Biochemist: The target is a resolvase/invertase-type recombinase catalytic domain-containing protein from Romboutsia.

Target sequence: MSHPIDNYINYKNENVAIYTKKEFENQNIYEHMVGKVSWMHIELEDFGVNIIEFIDSHEEGSYKEINRLIKSVNQGEIQAVLVWDFNEIPLELRISLVEECSKRNVYIDGFLTSLEIKDNN

Starting nanobody, numbered sequentially: QVQLVESGGGSVQAGGSLRLSCVASGDISNFVLLGWFRQAPGKEREGVAALTVSLLETYYADSVKGRFTVSLDNAKNTVYLQMNSLKPEDTALYYCAAISRDSRNRYERMRWQYWGQGTQVTVSA

In silico complex, binder last:
């Protein structure tokens, strides 16, 4: 059991937020039958978590859901966060989300990217 | 260690039906997804249908929705593709495929890891 997603077993019956940007219509992802949102549900379903969706549109400049997620974390509504890919989130908002999760003791990781990458260069 | 073996292909007239079977060796409970792909000569391989093992949720390509049904028999370690109302454009080599929880490969967890050798379906006008 080495994939970081396996850490979400620790949040059974707790609120786990998932975040991604919506796929473009007709976008082909991962040889595709199953989109990003569905895939995150598949990965988390065996852990018995309560999934709360935060899905932004692919429209340029639309970040309503990431800001709603940050607010929900601040309000103590979320115990863990799974993002599809941290690279989908502009750096400024990514920093805000990670800082709020740290402040509130909320676990956060990415499915495709690791949060372990440091910016100490 | 995992092997997938398809059967049930053949020739049929347009409007007809076929049922493909795929028998999996090993413990199917470790699979996340089981599915069917197809490839016609000179075309790229495309997804046809898939099913989650734990919740039995099904997914279909738009071109086959309402005509094809994927199902699973856990007791027989067998996934089926029921194909109704077949059209000449359904002619292809059909592959069974699987995704398992392979802890050795973080970045390939979503890739279809196991593939059968395929079974031919030919639909004549």
């Amino acid at each position: 059991m080495s994939h970081p997603i396996d850490n979400y077993i620790n949040y059974k019956n707790e609120n786990v937020a998932i975040y991604t940007k919506k796929e473009f219509e007709n976008q082909n992802i991962y040889e595709h039958m199953v989109g990003k949102v569905s895939w995150m549900h598949i990965e988390l379903e065996d852990f018995g978590v309560n999934i709360i969706e935060f899905i932004d549109s692919h429209e340029e400049g639309s970040y309503k859901e990431i800001n709603r997620l940050i607010k929900s974390v601040n309000q103590g509504e979320i115990q863990a966060v799974l993002v599809w890919d941290f690279n989908e989130i502009p750096l400024e908002l990514r920093i805000s989300l990670v800082e709020e999760c740290s402040k509130r003791n909320v676990y956060i990781d990415g499915f495709l990217t690791s949060l372990e990458i440091k910016d100490n260069n | 260690q995992v092997q997938l073996v398809e059967s049930g292909g053949g020739s049929v007239q347009a409007g007809g039906s076929l049922r493909l079977s795929c028998v999996a060796s090993g413990d199917i409970s470790n699979f996340v997804l089981l599915g069917w792909f197809r490839q016609a000569p000179g075309k790229e391989r495309e997804g046809v249908a898939a099913l989650t093992v734990s919740l039995l949720e099904t997914y279909y390509a738009d071109s086959v929705k309402g005509r094809f049904t994927v199902s699973l028999d856990n007791a027989k370690n067998t996934v089926y593709l029921q194909m109704n109302s077949l059209k000449p454009e359904d002619t292809a080599l059909y592959y069974c495929a699987a995704i398992s929880r392979d802890s050795r490969n973080r970045y390939e967890r979503m890739r279809w890891q196991y593939w059968g050798q395929g079974t031919q379906v030919t639909v004549s006008a």

Structural biologist: Every structure and outcome here is computed, and none is measured.

Biochemist: True or false: with Tyr59Thr and Arg101Gly, the nanobody is predicted to bind less well than the starting template.

Structural biologist: True. The nanobody's Tyr59, in CDR2, lies against target Met33, Val34 and Ser38, while its Arg101, in CDR3, forms a salt bridge with target Asp46. The mutant has no reliable pose. Losing the ring, the charge or both could be responsible.

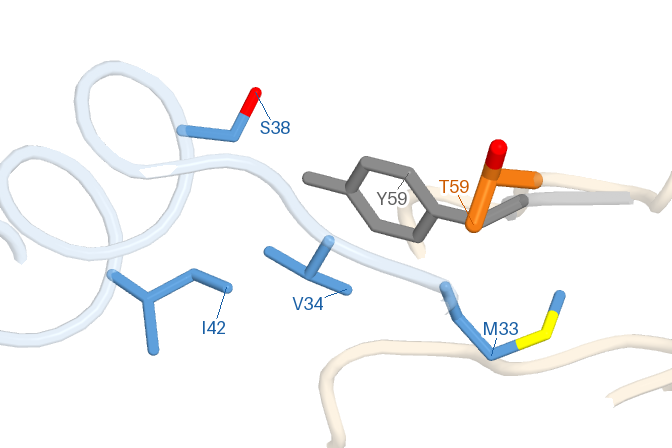
Tyr59Thr overlaid near target Met33, Val34, Ser38 and Ile42, with old side chains gray, new ones orange and target residues blue. Only one of the repeated predictions is pictured each time, with dashes for its possible hydrogen bonds; the text follows the consensus of the predictions, so the two can differ.

Biochemist: Briefly: Ser54Arg with Arg106His, and predicted binding?

Structural biologist: Little effect, so the template stays. In CDR2, position 54 trades a hydrogen bond to target Glu45 for a salt bridge with Asp46. In CDR3, position 106 moves from target Pro4 to His3. The mutations may each matter little, or may cancel.

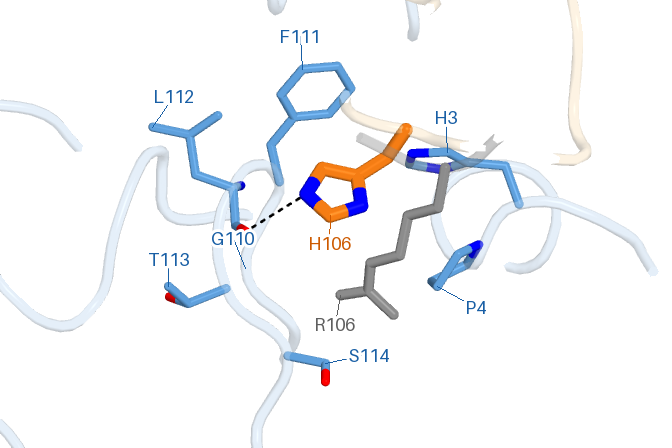
Arg106His near target His3, Pro4 and Phe111.

Biochemist: What's the verdict on Arg101Ser with Arg106Asn?

Structural biologist: Unfavourable, with weaker predicted binding and no dependable pose. The template's arginines meet target Asp46 and Pro4, respectively. Removing their positive charges plausibly hurts beside an acidic surface.

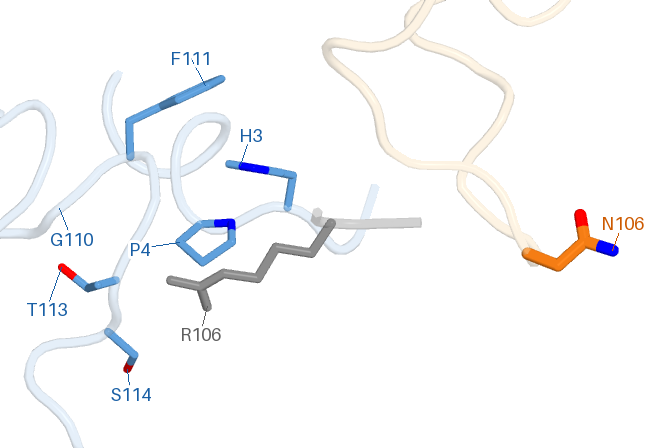
Arg106Asn overlaid near target His3, Pro4 and Phe111.

Biochemist: How does Thr52Val with Ser54Tyr fare against the template?

Structural biologist: Worse, in the prediction. In CDR2, Thr52 rests on target Ile42 and Ser54 hydrogen-bonds to Glu45. The mutant's placement is uncertain, so I can't say whether the lost threonine hydroxyl or the bulky tyrosine matters more.

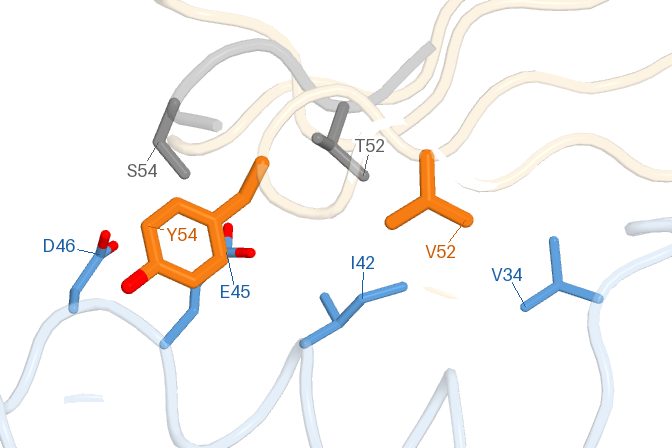
Thr52Val and Ser54Tyr near target Val34, Ile42, Glu45 and Asp46.

Biochemist: True or false: Val53Ile with Ser54Arg weakens predicted binding.

Structural biologist: False; it improves, and this becomes the template. Arg54 again replaces the hydrogen bond to target Glu45 with a salt bridge to Asp46. The nanobody's Arg101 gains one with Glu43, though its Leu33 leaves Trp39. Neither residue at 53 touches the target steadily. Charge pairing is a plausible explanation, but Ile53 could help indirectly by shaping CDR2.

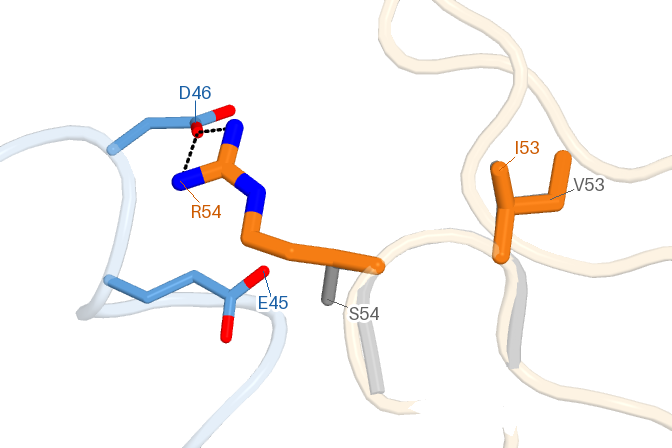
Ser54Arg and Val53Ile near target Glu45 and Asp46, with the earlier binder overlaid.

Biochemist: Briefly: Arg54Asp, Glu57Tyr and Arg109Lys?

Structural biologist: They sharply impair predicted binding, leaving no trustworthy pose. In the template, Arg54 pairs with target Asp46, Glu57 hydrogen-bonds to Ser38, and CDR3's Arg109 touches His3 and pairs with Glu43. Lysine keeps its charge, but Asp54 would face another acid, making repulsion a likely contributor.

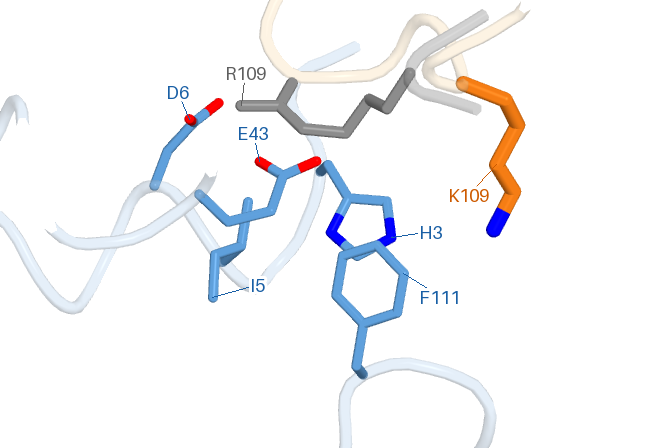
Arg109Lys overlaid near target His3, Glu43 and Phe111.

Biochemist: What's the verdict on Arg54Glu with Tyr107Phe?

Structural biologist: Very unfavourable, with much weaker predicted binding and no clear placement. Tyr107, in CDR3, leans on target Met1, and phenylalanine preserves its ring. I suspect Glu54 more, since it again puts negative charge where arginine pairs with target Asp46.

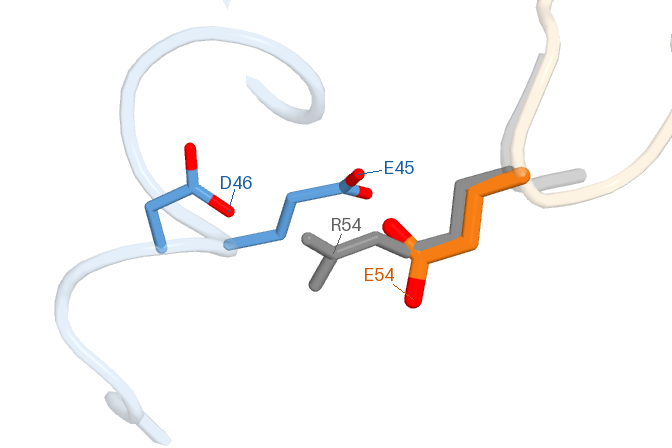
Arg54Glu overlaid near target Glu45 and Asp46.

Biochemist: How does Tyr107Glu with Met110Val fare?

Structural biologist: About equally in the prediction, so we keep the template. Position 107 gives up target Met1 and only grazes Leu112. In CDR3, Met110 sits among target Tyr30, Trp39, Trp84 and Phe111. The shorter valine retains Trp39 and Phe111 and adds packing and a backbone hydrogen bond with His32. New salt bridges, from nanobody Arg45 to target Glu31 and nanobody Arg106 to target Asp109, may offset the losses.

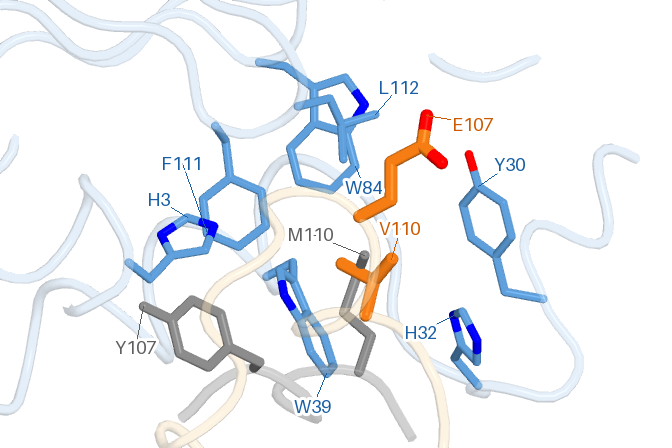
Met110Val and Tyr107Glu near target Tyr30, His32, Trp39, Trp84, Phe111 and Leu112.

Biochemist: True or false: Tyr59Glu, Arg106His and Arg109Tyr together weaken predicted binding.

Structural biologist: True, severely, and no convincing pose emerges. The template's Tyr59 packs against target Val34 and hydrogen-bonds to Ser38, while Arg106 and Arg109 pair with Asp6 and Glu43. The mutant loses that ring and becomes more negative, which probably suits these acidic partners poorly.

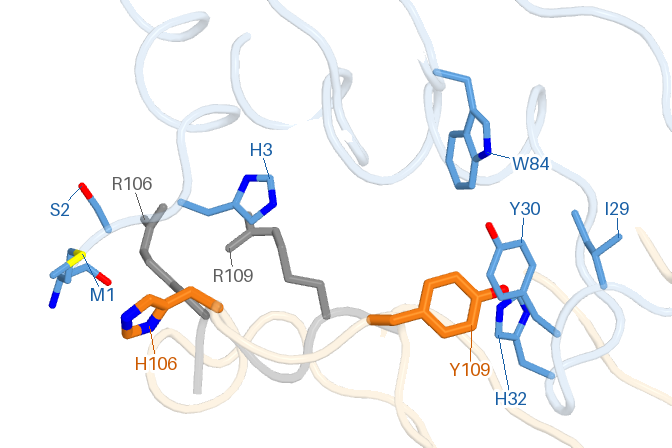
Arg109Tyr and Arg106His overlaid near target Met1, His3, Tyr30 and Trp84.

Biochemist: Briefly: Leu33Val with Arg104Tyr?

Structural biologist: They greatly improve predicted binding, giving a new template. In CDR1, Leu33 touches target Val34, whereas the smaller valine also meets Trp39. In CDR3, Arg104 has no stable partner, but tyrosine lies along target Met1, Ser2 and His3.

The nanobody also shifts. Its Arg54 and Tyr59 gain hydrogen bonds to the backbone of target Glu45 and Gly35, respectively, and its Leu55 meets His41. Some contacts go, including Arg101's bridge to target Glu43 and Met110's packing on Trp84. The overall fit seems better, but I can't credit either mutation alone.

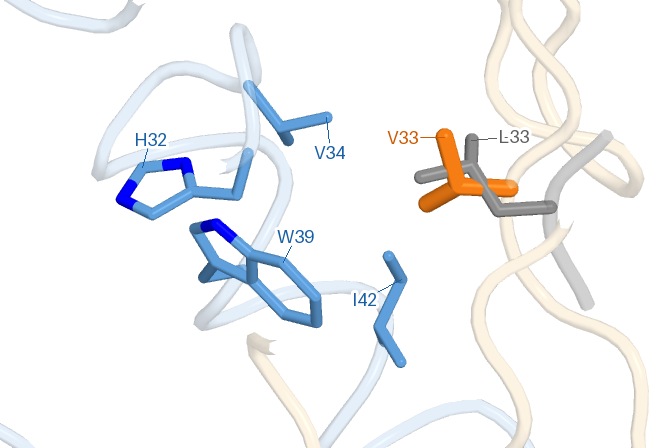
Leu33Val near target His32, Val34, Trp39 and Ile42.

Biochemist: What's the verdict on Arg54Pro, Arg106Glu and Arg109Thr?

Structural biologist: Strongly unfavourable for predicted binding, with the pose unresolved. In this template, Arg54 pairs with target Glu45 and Asp46, and Arg109 with Glu43. Arg106 bridges target Glu43 and Asp109 and hydrogen-bonds to the backbone of Gly110 and Phe111. None of the replacements can form those salt bridges, and Glu106 may be repelled.

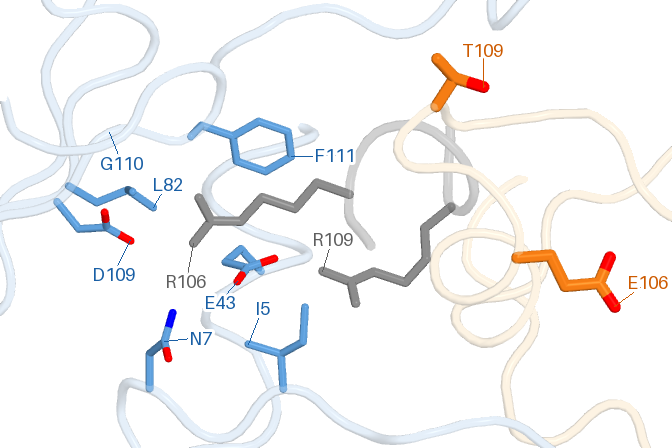
Arg106Glu and Arg109Thr overlaid near target Glu43, Asp109, Gly110 and Phe111.

Biochemist: How does the mutant with Val33Gln, Tyr59Asp and Ser103Leu compare?

Structural biologist: It is predicted to fare far worse, without a credible pose. Val33 contacts target Val34 and Trp39, and Tyr59 covers Met33, Val34, Gly35 and Ser38. Glutamine and aspartate probably suit this largely nonpolar patch badly. Ser103, in CDR3, only brushes target Ser2, so leucine's part is unclear.

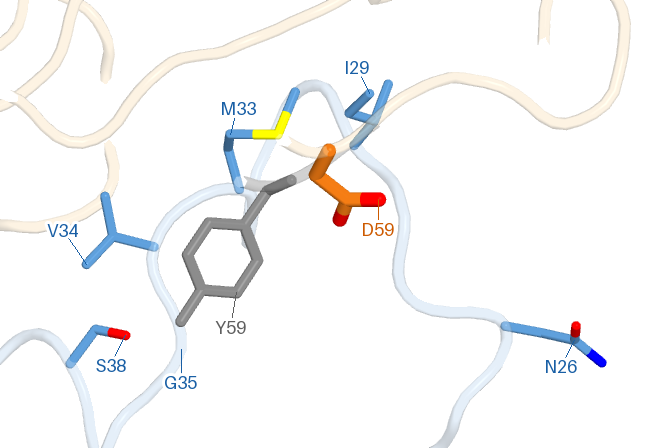
Tyr59Asp near target Met33, Val34, Gly35 and Ser38.

Biochemist: True or false: Arg54Ser, Leu55Ile and Tyr104Arg weaken predicted binding.

Structural biologist: True. Ser54 hydrogen-bonds to target Glu45 but cannot replace arginine's salt bridges. Ile55 loses leucine's contact with target His41, and Arg104 merely skims His3 where tyrosine covers the N-terminus. Nanobody Thr52 and Arg101 gain contacts with target Val34 and Ile42, respectively, apparently too little to compensate.

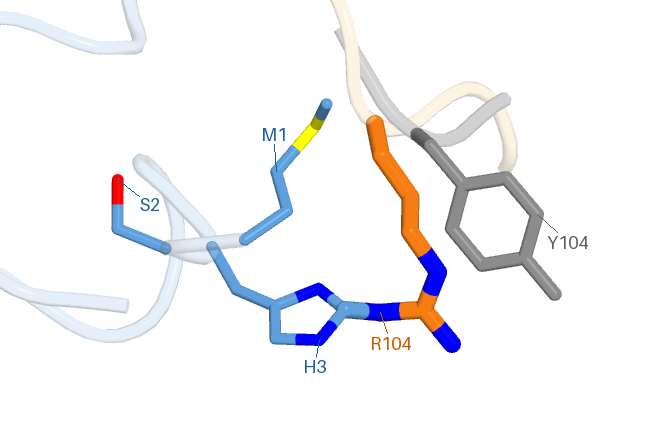
Tyr104Arg near target Met1, Ser2 and His3.

Biochemist: Briefly: Val32Ile with Leu55Phe?

Structural biologist: They badly impair predicted binding. In CDR1, Ile32 keeps valine's contact with target Ile42 and adds Trp39, while Phe55 lies on Glu45 instead of His41. The pose shifts, restoring some earlier contacts but breaking Arg54's hydrogen bond to the target Glu45 backbone, Arg101's bridge to Glu45 and Arg106's to Glu43. The extra bulk may push the nanobody out of its better position.

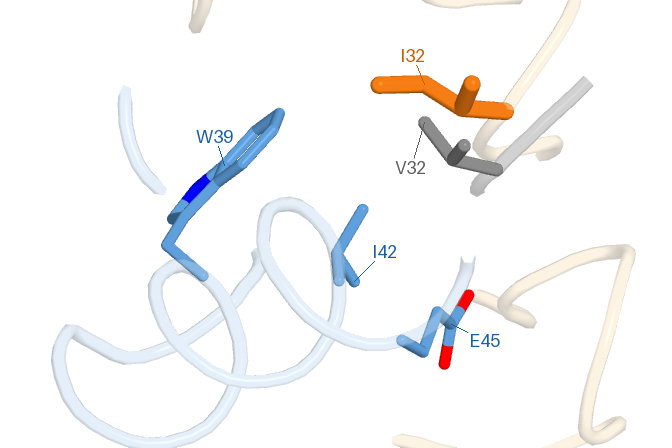
Val32Ile near target Trp39, Ile42 and Glu45.

Biochemist: What's the verdict on Thr52Pro, Asn105Tyr and Trp112Tyr?

Structural biologist: Favourable: predicted binding improves, and all three are kept. Like threonine, Pro52 only grazes target Val34, Ser38 and Ile42, and neither residue at 105 makes lasting contact. In CDR3, Tyr112 packs against target His32 as tryptophan does, but hydrogen-bonds to the backbone of His32 instead of Glu31. Nanobody Leu55 and Glu57 gain contacts with target Ser38. Proline might stiffen CDR2, though these small changes don't clearly explain the gain.

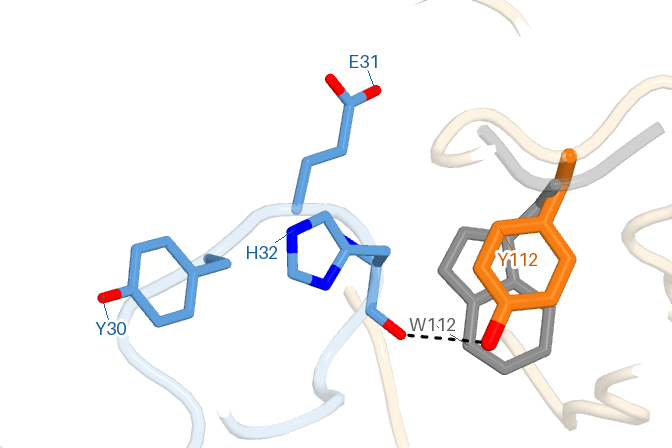
Trp112Tyr near target Tyr30, Glu31 and His32.

Biochemist: Which design comes out best overall?

Structural biologist: That one, with a confidently modelled interface and far better predicted binding than the start. It carries Leu33Val, Thr52Pro, Val53Ile, Ser54Arg, Arg104Tyr, Asn105Tyr and Trp112Tyr.

Final sequence: QVQLVESGGGSVQAGGSLRLSCVASGDISNFVVLGWFRQAPGKEREGVAALPIRLLETYYADSVKGRFTVSLDNAKNTVYLQMNSLKPEDTALYYCAAISRDSYYRYERMRYQYWGQGTQVTVSA

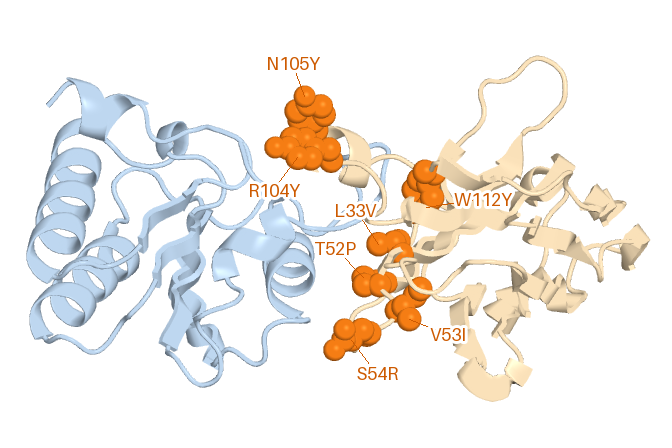
The final complex, with the target pale blue, the binder pale orange and side chains that differ from the start as orange spheres.

Biochemist: So what does this target want from a binder?

Structural biologist: The predictions favour arginines at nanobody positions 54, 101, 106 and 109, facing target Glu43, Glu45, Asp46 and Asp109. They also favour modest nonpolar side chains: Val32, Val33, Ile99 and Met110 around target Trp39, Ile42 and Phe111, and Leu55 against Ser38 and His41. Tyrosines suit position 59 along target Met33 to Ser38, position 104 at the N-terminus, and position 112 beside His32. Positions 107 and 110 tolerate some change, at least in an earlier pose.

The predictions argue against acids at 54 or 106, stripping away the arginines, small polar replacements for Tyr59, and enlarging 32 and 55 together. Since every mutant combines mutations, each single-position preference remains an inference.